Reshaping a nanobody against a Planctomycetota hydrolase

Our target is a hydrolase from Planctomycetota, with this sequence: MADVLGKLRPETAALLVIDVQDRLLPAISEAEQRVEYIRRMIEAAKVLQVPILATEQYPAGLGRTCETIQSCLEGITYIEKMSFSACEQRLIDRLAELDRSQIIVVGIEAHVCVQQTTLDLLRMGYAVYVCTDAVGSRRTLDAAVAFERMRQAGAIVTTTESVTFELLGRAGTEAFKKILPIVK

Our binder is a nanobody of 122 residues, which starts out as: QVQLQESGGGLVQAGGSLRLSCAVSGSISSIVYTGWYRQAPGKQREFVASITSRGRTRYRDSVKGRFTISRDNAKNTVYLQMNSLKPEDTAVYYCNAGGPSSGPGRGPEFYWGQGTQVTVSS

This is the structural model for those sequences.
């Protein structure tokens, strides 16, 4: 089937940033590195004109998206949710409006909101790309097992640099020049 | 507690049309997503089309312009109008539906029908 064509393209992709919130991050293993790779994926998506959606879980209790990520998401409206899966009505409607078949997922936690959202997106017929270097959990075992479960369910378990260069497609363009300082 | 019943499958010649129906019953007030999927023998189930409770639609690229998904809220039924059918459209077609769980912190619950066979002869 044409999923065999499964090449990630800026015209068919969207980035989903899940729950990168102030009161969650202190417990996350290697949180600073997770946030840095999330930031890089966001900046790359902006250069490549890939639309970005972001969510917040229970922000009254868990706080807002951390400042580092807020700074690169200026003007965005966060989709607030109480369920662990982000696939509630507002997100489902926004994804349908975007008409994008490929969803790149970053955020926290790998084994909770990221996993449940990924499984629901797969059930809804999306191709899902989970960037392991931009997805984290309190405990690394939970993240590792979650990535295996998502892979077995049909998600593409990958990294931010792999996704970025697949979206870019070739060297020598204006976009390539803008991407290089983001990925180093 | 949500039941889905597909109907309208059958045998049709290439270039023909079929209209699939998916009747949704049970605890339907939470359903925000309804979609059609298909599975040919030996292949993975693939997305065909979806409609949200607000009427927003999405289609697999290979069916855009040929298939139309629609919803009749009074009958709680979702339709897939399939025009200009090709042998490649031959598959079992499944309806699914999903919506937020009433339970705390849970994502949407998804329900599947049993499927209806569509066969397009050349």
């Amino acid at each position: 089937m044409a999923d065999v064509l499964g090449k990630l393209r800026p015209e068919t992709a969207a980035l989903l940033v899940i729950d990168v919130q102030d009161r969650l991050l202190p417990a996350i293993s290697e949180a600073e590195q997770r946030v840095e790779y999330i930031r890089r994926m966001i900046e790359a998506a902006k250069v490549l004109q890939v639309p970005i959606l972001a969510t917040e879980q229970y922000p009254a209790g868990l706080g807002r998206t951390c400042e580092t990520i807020q700074s690169c998401l200026e003007g965005i409206t966060y989709i607030e949710k109480m369920s662990f899966s982000a696939c509630e009505q507002r997100l489902i409607d926004r994804l349908a409006e975007l008409d994008r078949s490929q969803i790149i997922v970053v955020g926290i936690e790998a084994h909770v909101c990221v996993q449940q959202t990924t499984l629901d997106l797969l059930r809804m017929g999306y191709a899902v790309y989970v960037c392991t270097d931009a997805v984290g959990s309190r405990r690394t075992l939970d993240a590792a097992v979650a990535f295996e479960r998502m892979r077995q369910a049909g998600a593409i378990v990958t990294t931010t640099e792999s996704v970025t260069f697949e979206l870019l497609g070739r060297a020598g363009t204006e976009a390539f020049k803008k991407i290089l300082p983001i990925v180093k | 507690q949500v039941q889905l019943q597909e109907s309208g499958g059958g045998l049709v010649q290439a270039g023909g049309s079929l209209r699939l129906s998916c009747a949704v019953s049970g605890s339907i007030s939470s359903i925000v997503y309804t979609g059609w999927y298909r599975q040919a023998p030996g292949k993975q189930r693939e997305f065909v089309a979806s409609i949200t409770s607000r009427g927003r639609t999405r289609y697999r690229d290979s069916v855009k312009g040929r298939f139309t998904i629609s919803r009749d809220n009074a009958k709680n039924t979702v339709y897939l109008q399939m025009n200009s059918l090709k042998p490649e459209d031959t598959a079992v077609y499944y309806c699914n539906a999903g919506g937020p769980s009433s339970g705390p912190g849970r994502g949407p619950e998804f329900y599947w029908g049993q499927g209806t066979q569509v066969t397009v002869s050349s």

We number each chain sequentially, without an antibody numbering scheme. Every structure and every verdict on binding here is computed rather than measured.

The site is largely helical, with loops alongside. It mixes hydrophobic target residues, such as I92 and M124, with charged ones, such as D93, E97, D120 and R123. In the starting binder, V32 and Y33 of CDR1 meet the target's Q89 and M124, while R54 of CDR2 forms a salt bridge with its D93. From CDR3, P108 rests on the target's C87 and D120, and F110 covers its D120, R123 and M124. Each step starts from the best design so far.

We begin in CDR3 with G107L, which the model says weakens the interface. The glycine only grazes the target's S85 and D120, and with leucine the binder cannot be placed reliably. Perhaps the loop needs glycine's flexibility or small size here. We keep the starting design.

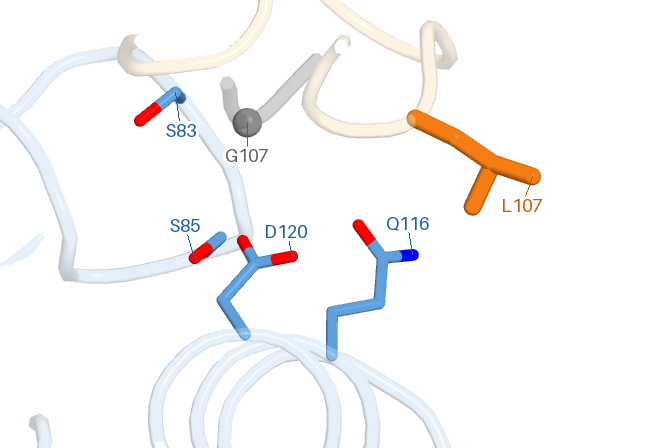
G107L laid onto the earlier pose near target S83, S85, Q116 and D120, with the old residue gray, the new one orange and the target's residues blue. These views use one predicted model apiece and draw its polar contacts as dashes; the discussion ignores those that don't recur across predictions.

Carrying V32I+G105F, the binder is improved in predicted binding. In CDR1, isoleucine keeps valine's contact with the target's Q89 and, one carbon larger, also reaches its I92. In CDR3, phenylalanine settles against the target's M82, which glycine hardly meets. Both add hydrophobic contact, so we cannot divide the credit. Both go forward.

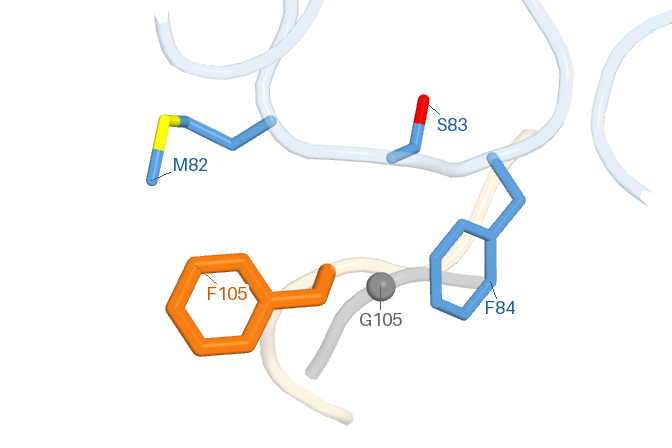
G105F beside target M82, S83 and F84.

In our computational screen, R56K+F105G is predicted to strengthen binding. In CDR2, arginine lies against the target's A96 and E97, whereas lysine only brushes them. The restored glycine gives up packing on the target's M82 but forms a backbone-to-backbone hydrogen bond with its F84. That bond may offset the lost packing, though neither substitution is tested alone here. We adopt both.

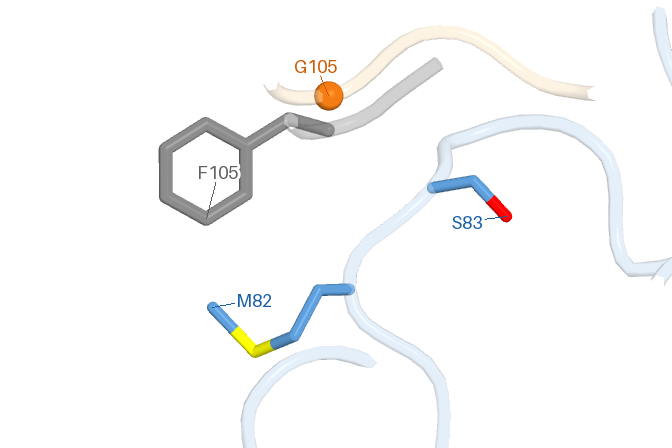
F105G beside target M82 and S83.

Within the binder, G107Y decreases predicted affinity. Glycine skims the target's S83 and S85, while tyrosine reaches its Q116, and the binder's P108 gains contact with target S85. More contact is evidently not enough. Two bulky replacements now suggest that this loop position prefers glycine, and we leave it there.

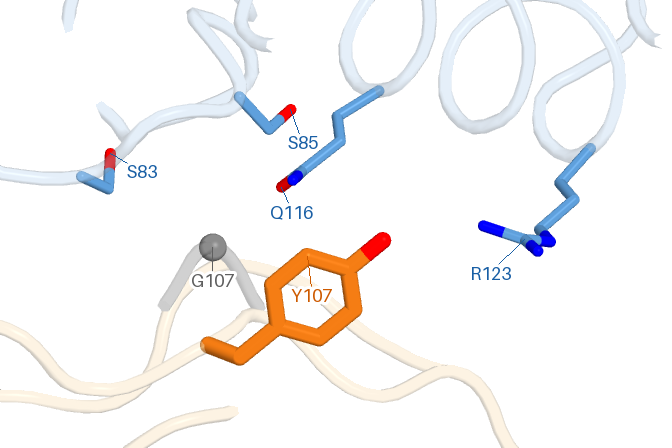
G107Y among target S83, S85, Q116 and R123.

The model says G105W+F110M greatly weakens the interface. Beforehand, G105 bonds to the target's F84 backbone and F110 covers its D120, R123 and M124. Afterward, there is no trustworthy pose to read. Crowding at binder position 105 or losing the ring at 110 could be responsible. We discard the pair.

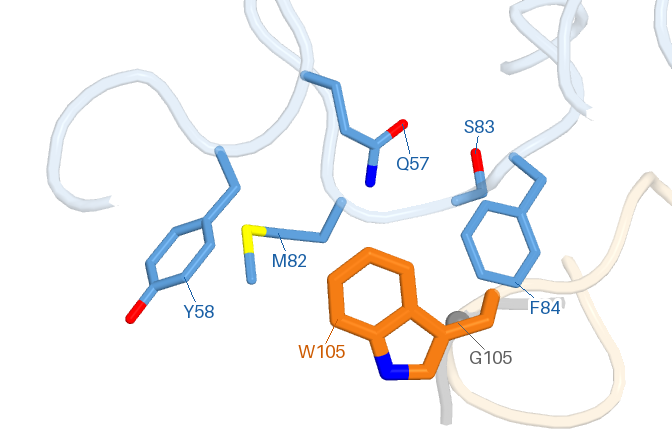
G105W with target Q57, Y58, M82, S83 and F84.

With T52L+R106N, predicted binding falls far below that of the best design so far. In CDR2, threonine touches the target's I92 and hydrogen-bonds to its D93. Leucine adds contact with target A96 but has no hydroxyl for that bond. Binder residue 106 stays at the fringe, near target S83. Elsewhere, the binder's K56 gains a salt bridge to target D99, but its I32 leaves target I92 and its N96 loses a hydrogen bond to the target's R123 backbone. The larger leucine may shift how the binder sits. Neither substitution stays.

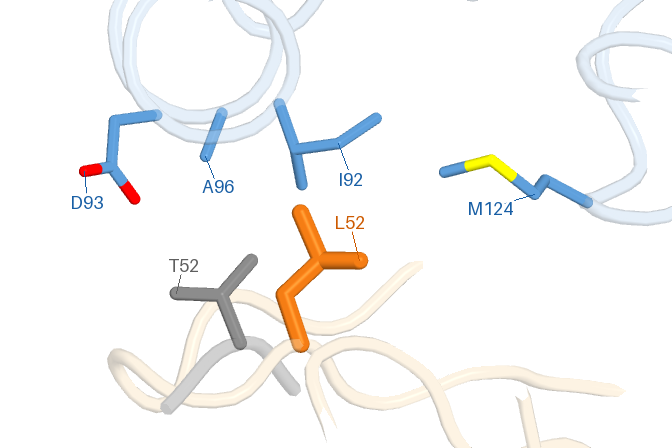
T52L among target I92, D93, A96 and M124.

Next comes P108L, which our screen predicts will strengthen binding. Proline rests on the target's C87, and leucine extends that contact to its I92 and M124, plausibly filling a hydrophobic patch better. The binder's framework R45 also gains a backbone hydrogen bond with target M1. Here the gain belongs to one substitution, and we keep it.

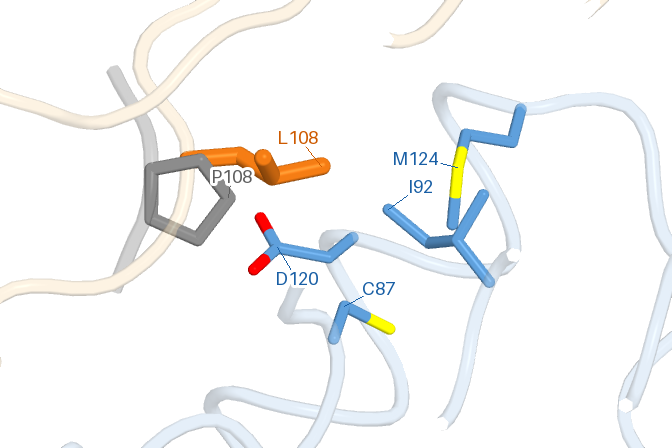
P108L among target C87, I92, D120 and M124.

The R106Y+F110I change sharply decreases expected affinity. Tyrosine sits more firmly on the target's S83 than arginine does, and the binder's L108 gains target D120. But isoleucine holds only the target's R123, where phenylalanine also spans D120 and M124, and the bond from binder R45 disappears. A compact, branched side chain seems a poor stand-in for a broad ring. We drop both.

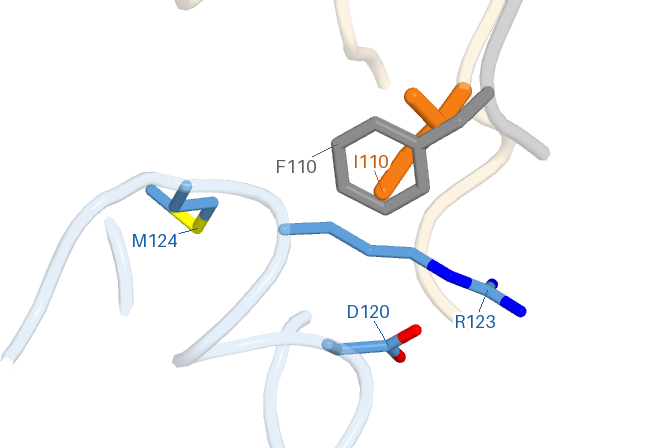
F110I beside target D120, R123 and M124.

According to the model, G98A+S102G strengthens the interface. Neither CDR3 position makes lasting contact with the target, before or after, so the contacts do not explain this result. An effect on loop shape is possible. Both substitutions join the best design so far.

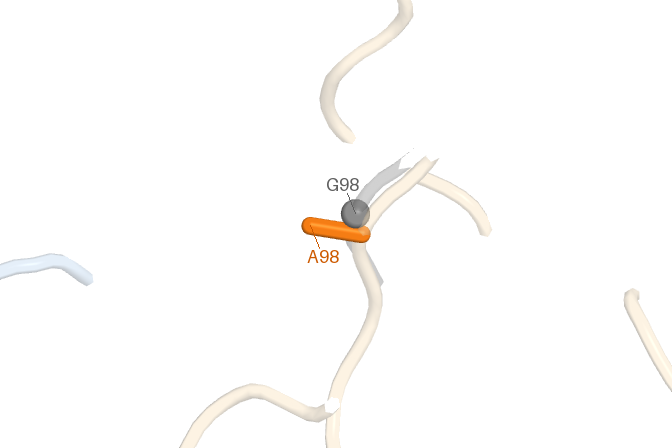
G98A, with no target residue close enough to be drawn.

Carrying S53T+R106L+F110N, the binder is severely impaired in predicted binding. The original serine, in CDR2, hydrogen-bonds to the target's Q89, R106 skirts its S83, and F110 covers its usual patch. The variant has no dependable pose. Losing the ring is again a suspect, but these substitutions cannot be separated. We keep none.

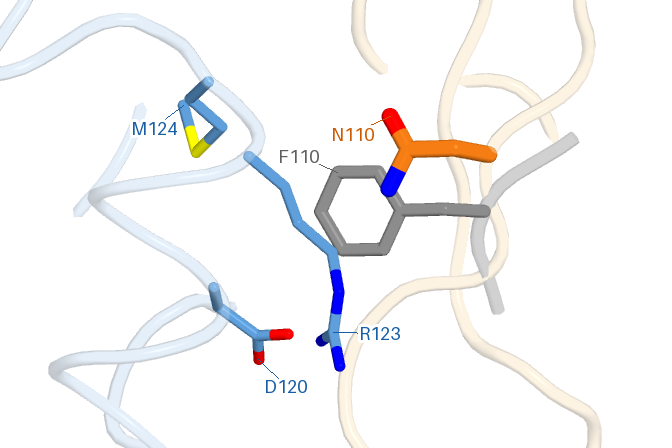
F110N with target D120, R123 and M124.

In our screen, G105L+L108R+F110A is predicted to weaken binding greatly. Going in, G105 lies lightly by the target's M82 and S83, L108 now packs only against its C87, and F110 is in place. The model cannot settle on a pose for the variant. Putting a charge near a hydrophobic patch and cutting a ring back to a methyl group could both be costly. We set all three aside.

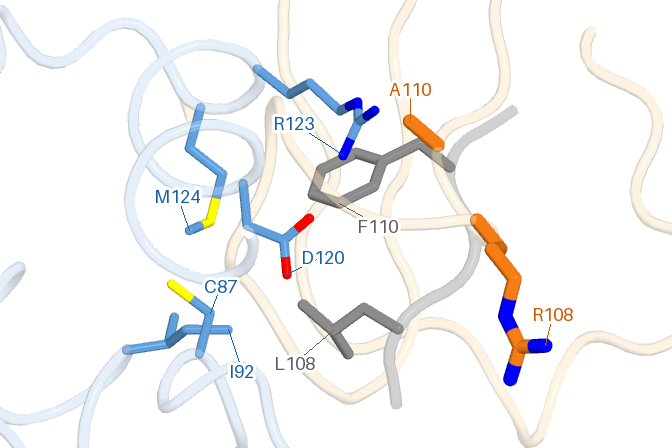
L108R+F110A laid onto the earlier pose, with target C87, I92, D120, R123 and M124.

The Y33W+T52H+L108Y change lowers computed affinity. Tryptophan still touches the target's M124 but loses tyrosine's hydrogen bond to that backbone. Histidine adds the target's D93 and A96 to threonine's contact with I92, and Y108 trades target C87 for E88 and Q89. Among other shifts, binder N96 again loses its bond to target R123. Since histidine does hydrogen-bond to target D93, bulk may be what links the two setbacks involving binder position 52. The best design so far stands.

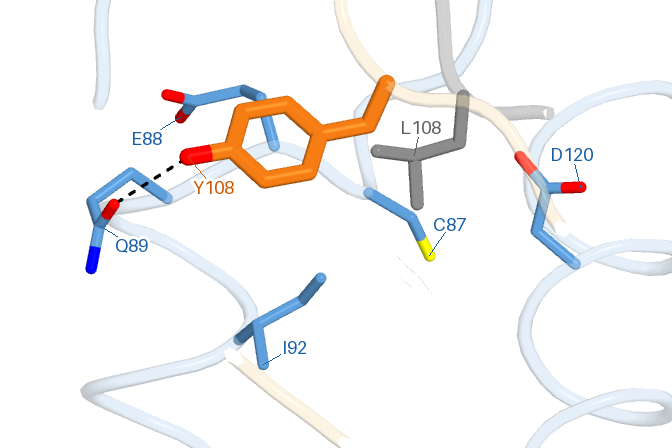
L108Y among target C87, E88, Q89, I92 and D120.

The model says G105F, now on its own, leaves the interface about as strong as before. Phenylalanine again lies against the target's M82, where glycine makes only glancing contact, but brings no clear benefit. This hints that V32I drove their earlier joint gain, although the surrounding design has since changed. We retain glycine.

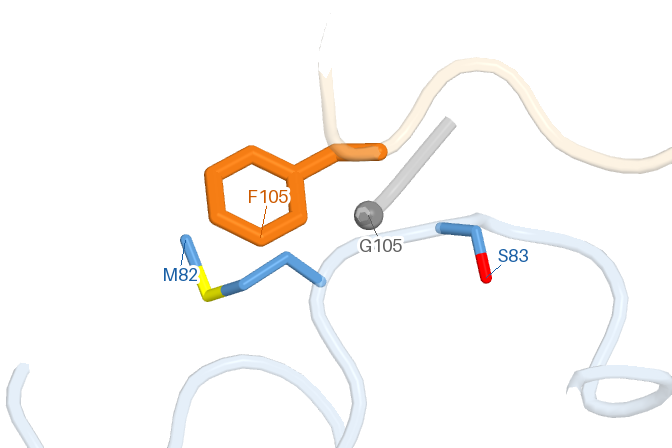
G105F beside target M82 and S83.

With R54E+R106Q+F110W, the binder improves in predicted binding. Tryptophan preserves phenylalanine's coverage of the target's D120, R123 and M124 and adds a hydrogen bond to D120, for which its ring NH is a natural donor. Q106, like the arginine, scarcely meets target S83, though binder G105 gains a backbone bond there. E54 replaces a salt bridge to target D93 with a close approach of like charges, which looks unfavorable. Tryptophan may outweigh that cost, but this step does not isolate it. All three go forward.

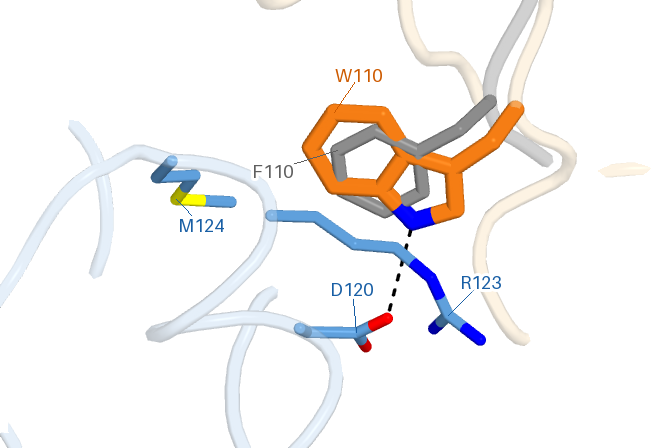
F110W beside target D120, R123 and M124.

Our screen predicts that Y33L+W110E weakens binding by a wide margin. Leucine still touches the target's M124 but loses the hydrogen bond to its backbone. Glutamate retains only target R123 from tryptophan's patch and brings a negative charge toward target D120. Binder N96 loses its bond once more, and new contacts from the binder's I32 and L108 do not make up the difference. We discard the pair.

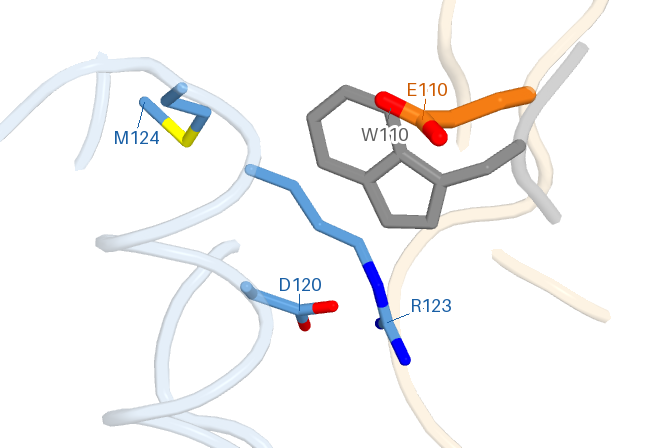
W110E beside target D120, R123 and M124.

The best design overall therefore carries V32I+R54E+R56K+G98A+S102G+R106Q+P108L+F110W. Its interface is modelled with confidence, and it is predicted to bind far better than the start. Its sequence is: QVQLQESGGGLVQAGGSLRLSCAVSGSISSIIYTGWYRQAPGKQREFVASITSEGKTRYRDSVKGRFTISRDNAKNTVYLQMNSLKPEDTAVYYCNAAGPSGGPGQGLEWYWGQGTQVTVSS

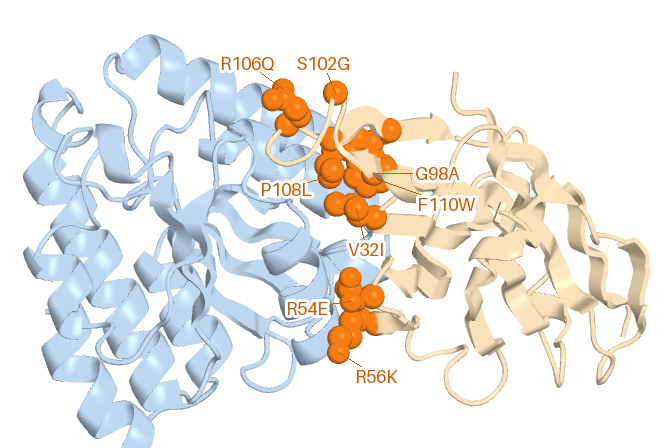
The final complex, with the target pale blue, the binder pale orange and the side chains that differ from the start as orange spheres.

So what does this target want? The predictions favor a broad aromatic side chain at binder position 110, lying across the target's D120, R123 and M124. Every variant without that ring fares far worse, although each also carries other substitutions. They favor leucine at binder position 108, against target C87, and probably isoleucine at 32, against target Q89 and I92.

Around that packing, the favored design keeps hydrogen bonds from the binder's Y33 and R58 to the target's M124 backbone, and from its Y37 and N96 to the target's R123 backbone. The binder's small T52 and S53 bond to target D93 and Q89.

The predictions argue against bulk at binder position 107 and, less directly, against larger residues at 52, arginine or tyrosine at 108, and replacing Y33. Phenylalanine at 105 brings no clear gain. Against this target, added contact seems to help only where the loops can accommodate it.